The target was a Clan AA aspartic protease from a Chloroflexota bacterium.

Target sequence: MVREDSVMGIFSVEISIGDIERRQWVDLSATVDTGGFMMSIPGSLLQAIEVTPTFTENVRMADGRTRTLDVGHVWLKLNGREVITYVAFNDDYTTPLLGSLALETLRMYVDPVEQRLLPMDSIPL

Starting nanobody, numbered sequentially along the chain: QVQLVESGGGLVQAGDSLTLSCAASGRTSSIVLMGWFRQHPGKEREFVASIGARNGATYYADSVKGRFTISRDDVKNMVYLQMNSLKPEDTAVYYCAAYGPNSRTSPDSIYAYWGQGTQVTVSS

Predicted complex (target, then binder):
């Protein structure tokens, strides 16, 4: 029997989130969740730094239920890299989550054994 | 460090209005977001309303939209929750909370600073 794939580890990283015009930045501890696609942040915080939603998406929550969430764009800083990525406006007392889209845009991936982010040398086209 | 003190709770009748106040002190210039939460007996805390400390943008839970109004006074470092058309189901301990970029957050909540709570009881 091959070893069962390890349960995706949960660890946190420090990020900075900024509005598209780079006028306001906030620092957060976000949980890395490679099982999720889109970064999610409490919507009240995004609104407080003037991030506005531009569309909605149907998303599958961790408990398996589907919801419609507002989606916008933010600058994301992590480990000296800075990109624009999508952000879902989540409930106000939820944990900030860093999903696979943001990680790939940053050119990073998760080492689940060491529970850390590693850089990529290149991205697929 | 930020300290938050709530006041204005009490016993009122259904349909009445009540205003809660939250005084912020300490390093208040770092506050980005302030909010109100409430805790019903035997339940987890739930979000009520929030206001951006810089831009004044407000956000409300569905259960209070149209009845509650959050506001601020930047000179006094005060945040208010005006509660109108109160219902017995609004009975709870109400907490003021704050987030700032230099506050230590946990993965479970962005709010690092909390007040002691003020009781609101709405009788029928």
């Amino acid at each position: 029997m091959v070893r069962e794939d390890s349960v995706m580890g949960i660890f946190s990283v420090e990020i900075s989130i900024g509005d598209i015009e780079r006028r306001q930045w906030v620092d957060l501890s976000a949980t890395v969740d490679t099982g999720g696609f889109m970064m999610s942040i409490p919507g009240s915080l995004l609104q407080a730094i003037e991030v506005t939603p531009t569309f909605t998406e149907n998303v599958r929550m961790a408990d398996g239920r589907t919801r419609t969430l507002d989606v916008g764009h933010v600058w994301l800083k992590l480990n000296g890299r800075e990109v624009i990525t999508y952000v879902a406006f989540n409930d106000d007392y939820t944990t900030p989550l860093l999903g696979s889209l943001a990680l790939e845009t940053l050119r990073m991936y998760v080492d689940p054994v060491e529970q850390r982010l590693l850089p990529m040398d290149s991205i697929p086209l | 460090q930020v300290q938050l003190v709530e006041s204005g709770g009490g016993l009122v009748q259904a349909g009445d209005s009540l205003t809660l106040s939250c005084a912020a002190s300490g390093r208040t210039s770092s506050i980005v977001l302030m909010g109100w939460f409430r805790q019903h007996p035997g339940k987890e805390r739930e979000f009520v309303a929030s206001i951006g400390a810089r831009n004044g943008a407000t956000y409300y839970a569905d259960s209070v939209k149209g009845r509650f109004t959050i506001s601020r006074d930047d000179v006094k470092n005060m945040v208010y929750l005006q509660m109108n058309s109160l219902k017995p189901e609004d009975t709870a301990v109400y907490y003021c909370a704050a987030y700032g970029p230099n506050s230590r957050t946990s993965p479970d909540s962005i709010y690092a600073y909390w007040g002691q709570g003020t009781q609101v009881t709405v009788s029928s």

All structures and outcomes described here were computed, and none was tested experimentally.

The first round made the swap L33->I in CDR1 of the binder, and here predicted binding fell. Isoleucine kept the size and hydrophobicity of leucine but moved the branch closer to the backbone. Neither design could be placed reliably on the target, so no contact explained the loss. The starting nanobody remained the template, the best design so far and the basis for the next swaps.

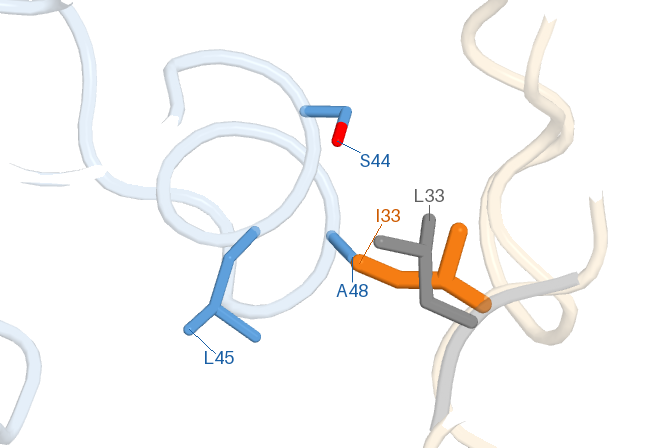
The binder's L33->I is shown with the old side chain in gray, the new one in orange and target residues S44, L45 and A48 in blue. Throughout, dashed lines are the polar contacts of just the one model drawn; the text goes by what most predictions agree on, which may be fewer bonds.

When the binder carried V32->A, T58->S and Y99->M in round two, its predicted affinity fell. Each swap trimmed a side chain, one in each CDR. With the binding geometry uncertain before and after, the loss could not be traced to any of them, and none was kept.

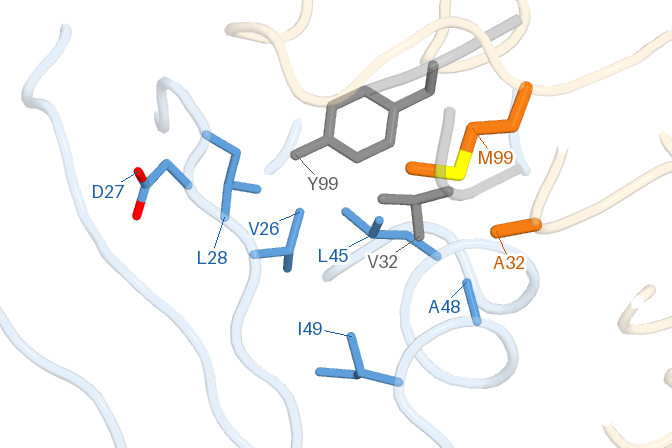
Binder swaps Y99->M and V32->A are shown with target V26, D27, L28, L45, A48 and I49.

Relative to the template, L33->Y, G52->K and N55->L in round three weakened the modelled association. They gave CDR1 an aromatic ring, and CDR2 a positive charge and a hydrophobic group in place of an amide. No dependable complex emerged to explain the result, and the template stood.

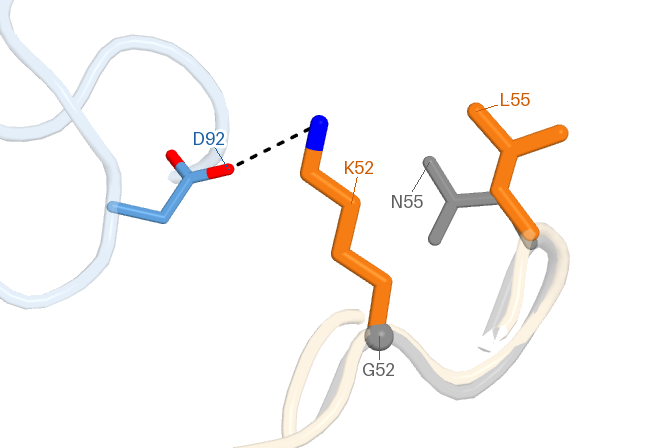
Binder swaps N55->L and G52->K are shown with target D92.

Round four combined N55->H in CDR2 with P107->Y in CDR3, which lowered predicted binding. Both introduced aromatic rings, and the second also removed a backbone restraint. The binder's placement again remained unresolved, and the pair was discarded.

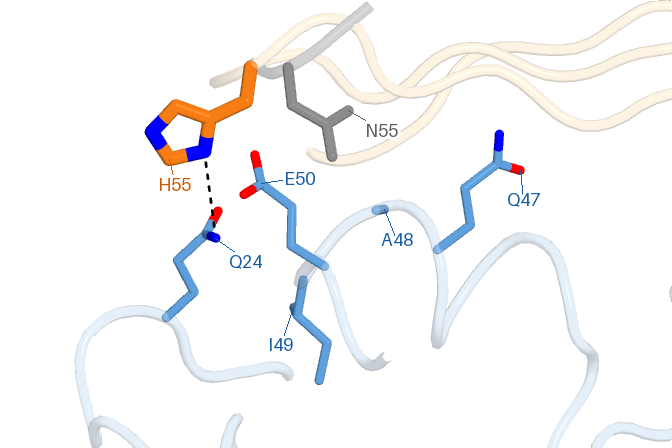
Binder swap N55->H is shown with target Q24 and Q47 to E50.

With N55->S alone in round five, affinity was predicted to fall. Even a small polar replacement thus did less well than the binder's asparagine, although there were no trustworthy contacts to show why. The template was unchanged.

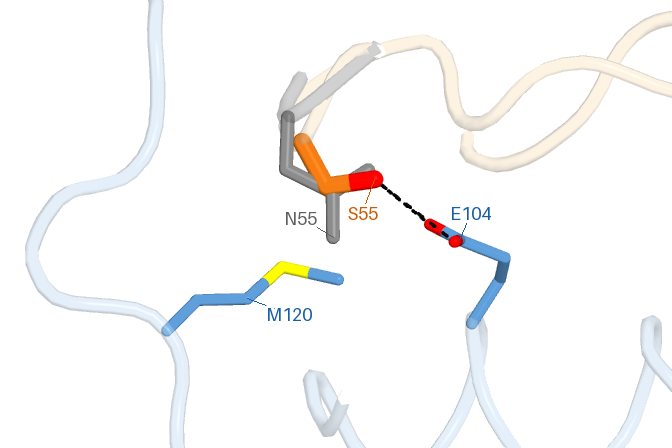
Binder swap N55->S is shown with target E104 and M120.

Compared with the template, L33->F, G52->S and N55->L in round six weakened the computed association. Uncharged choices at binder positions 33 and 52 also failed to give a well-defined complex, leaving the loss unexplained. The swaps were dropped.

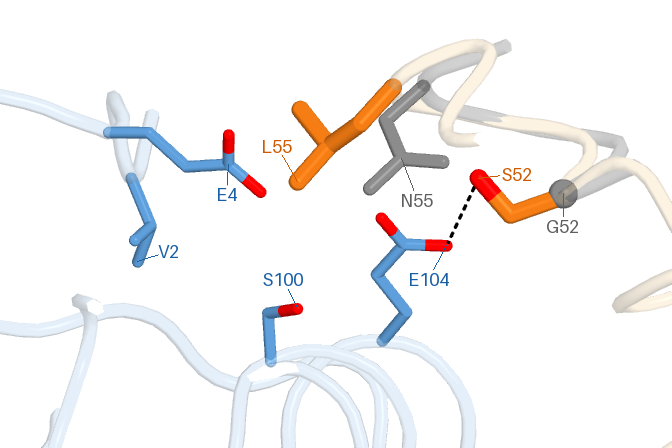
Binder swaps N55->L and G52->S are shown with target V2, E4, S100 and E104.

Round seven introduced Y99->Q and S103->P in CDR3, and here predicted binding rose greatly. The nanobody now adopted a credible position on the target. Its Q99 lay against target V26 and hydrogen-bonded to the backbone of target D27, both in a strand, while the backbone of its P103 accepted a hydrogen bond from target R3. Glutamine may have fitted beside the strand where tyrosine was too bulky, and proline may have stiffened the loop, but their contributions were not separated. This design became the template.

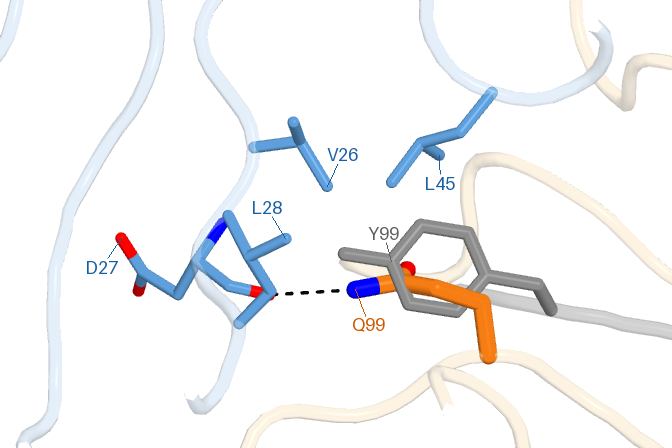
Binder swap Y99->Q is shown with target V26, D27, L28 and L45.

When the binder carried N55->H, S109->L and I110->V in round eight, its predicted affinity fell sharply. In the template, binder N55 hydrogen-bonded to the backbone of Q47 and rested against A48 in a target helix. Binder I110 sat against the target's nonpolar P42, L45 and P96, whereas binder S109 only grazed target Y93 to P96. The variant had no reliable placement and was rejected. Losing the amide, crowding the target loop with leucine or shortening the hydrophobic side chain could each have been responsible.

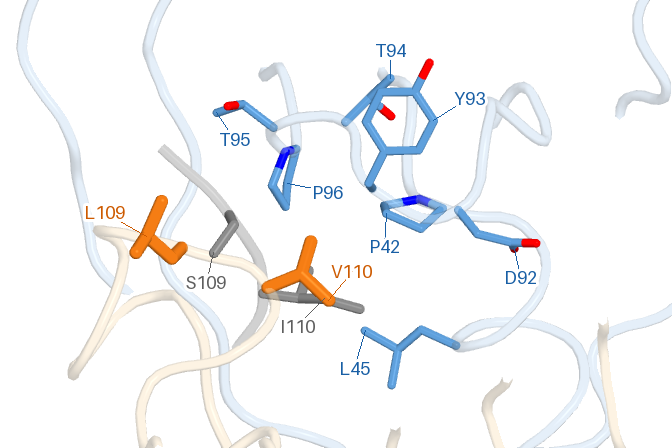
Binder swaps I110->V and S109->L are shown with target P42, L45 and D92 to P96.

Relative to the template, the CDR3 swaps G100->A, N102->R and S109->T in round nine strengthened the predicted association. Binder T109 packed against target Y93, which serine had only brushed, plausibly because its added methyl group reached the ring. Binder A100 made no persistent contact where glycine had skimmed target D27, and binder R102 lightly touched target E14 as well as S29, which asparagine had also grazed. Elsewhere, binder R54 gained a hydrogen bond to the backbone of target W25, while packing was lost between binder V32 and target I49 and between binder Q99 and target V26. No single swap could be credited, and all three entered the template.

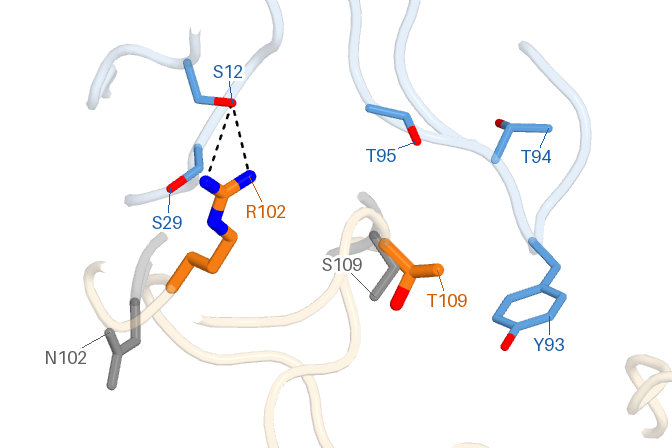
Binder swaps S109->T and N102->R are shown with target S12, S29 and Y93 to T95.

Round ten brought V32->A, N55->R and P101->M, which lowered predicted binding substantially. Binder V32 had packed against target V26 and L45, and binder P101 against target D27, while binder N55 had hydrogen-bonded to the backbone of target Q47 and A48. Alanine may have covered too little of the hydrophobic surface, and arginine may have been too long to reproduce those bonds. The variant's position was too uncertain to confirm either idea, and the template was retained.

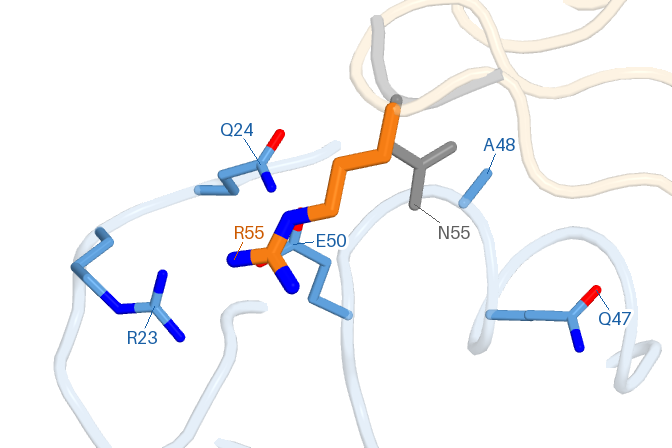
Binder swap N55->R is shown with target R23, Q24, Q47, A48 and E50.

With N55->V and Q99->W in round eleven, the binder's expected affinity fell steeply, and its position became undefined. A valine side chain could not supply asparagine's hydrogen bonds to the target helix. Tryptophan was perhaps too large for the space where glutamine had bonded to the backbone of target D27 and leaned on target L45. Neither swap was carried forward.

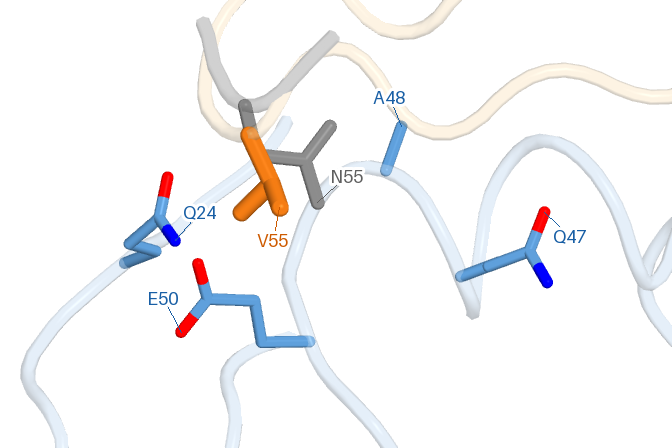
Binder swap N55->V is shown with target Q24, Q47, A48 and E50.

Against the template, P101->R and D108->G in round twelve greatly weakened the modelled association. Binder P101 had rested on target D27, and the backbone of binder D108 had hydrogen-bonded to target T95, but no convincing complex survived the swaps. Because glycine could in principle make the same backbone bond, a more flexible CDR3 was one possible cause. The template stayed as it was.

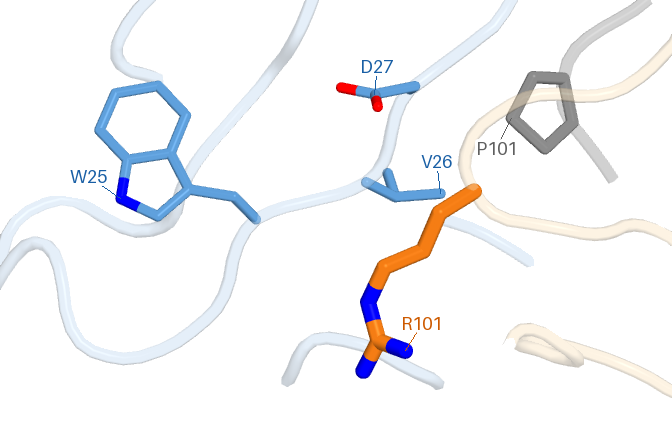
Binder swap P101->R is shown with target W25, V26 and D27.

Round thirteen made R54->S, P101->R and R102->D, and here predicted binding dropped markedly. The binder could no longer be positioned with confidence. Serine may have been too short to keep the bond from binder R54 to the backbone of target W25, and aspartate at binder position 102 may have been repelled by the target's acidic E14, which arginine had approached. All three were set aside.

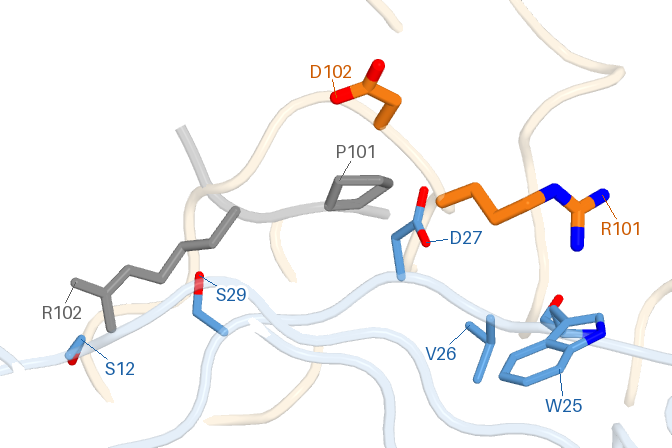
Binder swaps P101->R and R102->D are shown with target S12, W25, V26, D27 and S29.

When the binder carried Q99->Y and T109->S in round fourteen, its computed affinity fell far below the template's. Both swaps restored starting residues, and the uncertainty in placement returned. They removed the amide that had bonded to the backbone of target D27 and shrank the side chain lying on target Y93. The result was consistent with a large ring fitting poorly at binder position 99, without isolating that effect, and neither reversion was kept.

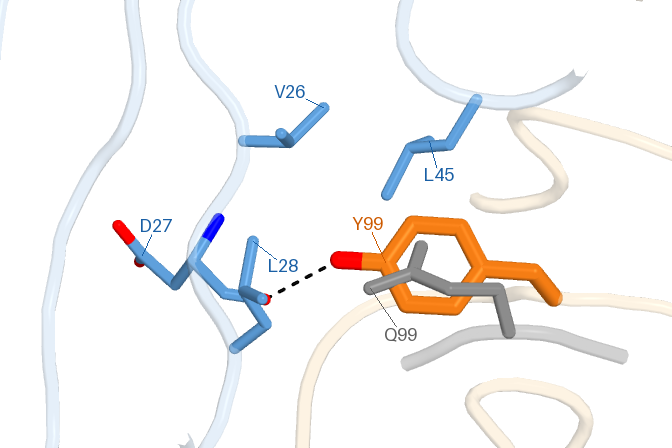
Binder swap Q99->Y is shown with target V26, D27, L28 and L45.

Relative to the template, Y59->T in CDR2 strengthened the predicted association in round fifteen. The tyrosine had lain against target D92, whereas threonine hydrogen-bonded to Q47 on the target helix. A short hydroxyl side chain paired with an amide apparently suited this site better than a ring beside a carboxylate. As the only change, the swap could be credited with the gain, and it joined the template.

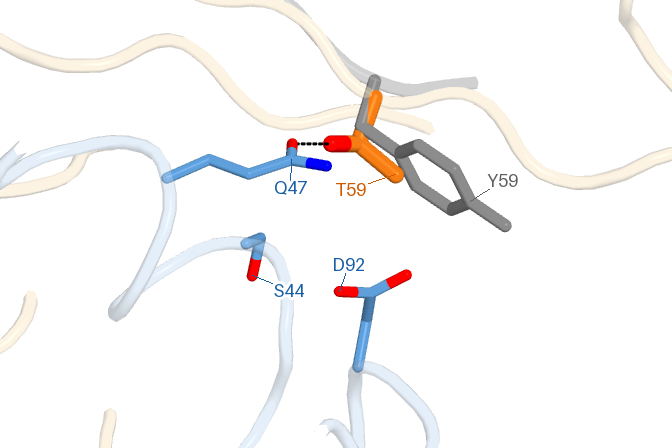
Binder swap Y59->T is shown with target S44, Q47 and D92.

Round sixteen combined Q99->T, P101->R and A112->S in CDR3, and here predicted binding rose. Binder T99 kept glutamine's packing against target L45 but lost its bond to target D27. Binder R101 instead formed a backbone-to-backbone hydrogen bond with that residue, replacing proline's packing on target D27 and L28. Unlike proline, arginine has a backbone NH, which may have eased pairing with the strand. It had also appeared in two much poorer variants, however, so any benefit probably depended on the accompanying swaps. Binder position 112 made no lasting contact before or after. Elsewhere, binder S106 gained a hydrogen bond to target E14, and binder I110 gained packing against target L28. All three swaps were kept.

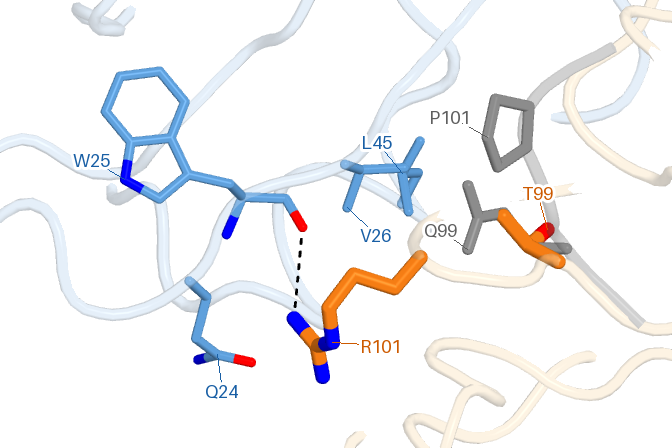
Binder swaps P101->R and Q99->T are shown with target Q24, W25, V26 and L45.

The design from round sixteen was the best overall and was predicted to bind far better than the starting nanobody. It carried Y59->T, Y99->T, G100->A, P101->R, N102->R, S103->P, S109->T and A112->S.

Final sequence: QVQLVESGGGLVQAGDSLTLSCAASGRTSSIVLMGWFRQHPGKEREFVASIGARNGATTYADSVKGRFTISRDDVKNMVYLQMNSLKPEDTAVYYCAATARRPRTSPDTIYSYWGQGTQVTVSS

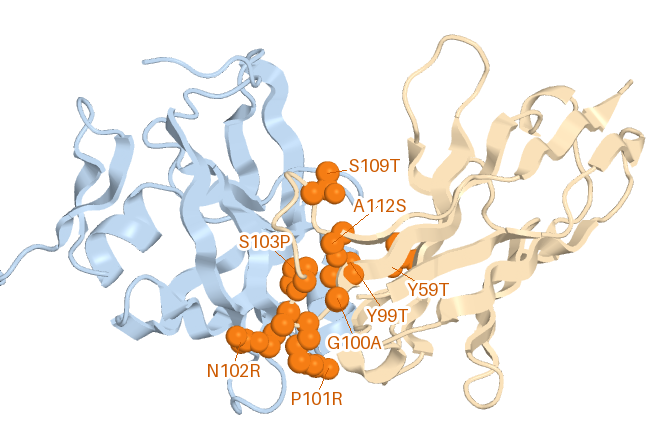
The final complex is shown with the target in pale blue, the binder in pale orange and the side chains that differ from the start as orange spheres.

Taken together, the predictions favored a binder that covered the target's hydrophobic surface with modestly sized side chains. Binder V32 met target V26, binder L33 met target S44, L45 and A48, binder T99 met target L45, and binder I110 spanned target L28, P42, L45 and P96. In the neighboring target loop, Y93 was held by the binder's T109 and framework aromatics F37 and W114, while target D92 lay against binder F47.

Around this core, the predictions favored short polar side chains at binder positions 55 and 59, asparagine and threonine respectively, both bonding to target Q47. They also favored a CDR3 that offered backbone hydrogen bonds from positions 101 and 108 to target D27 and T95, a serine at 106 for target E14, and a positive side chain at 102, where arginine ultimately formed a salt bridge with target D27. The binder changes they disfavored were replacing N55 or L33, shrinking V32 or I110, and placing a large aromatic at 99, an acid at 102 or glycine at 108. Of these, only N55->S and L33->I were tested alone, so the other cautions remained inferences from combined swaps.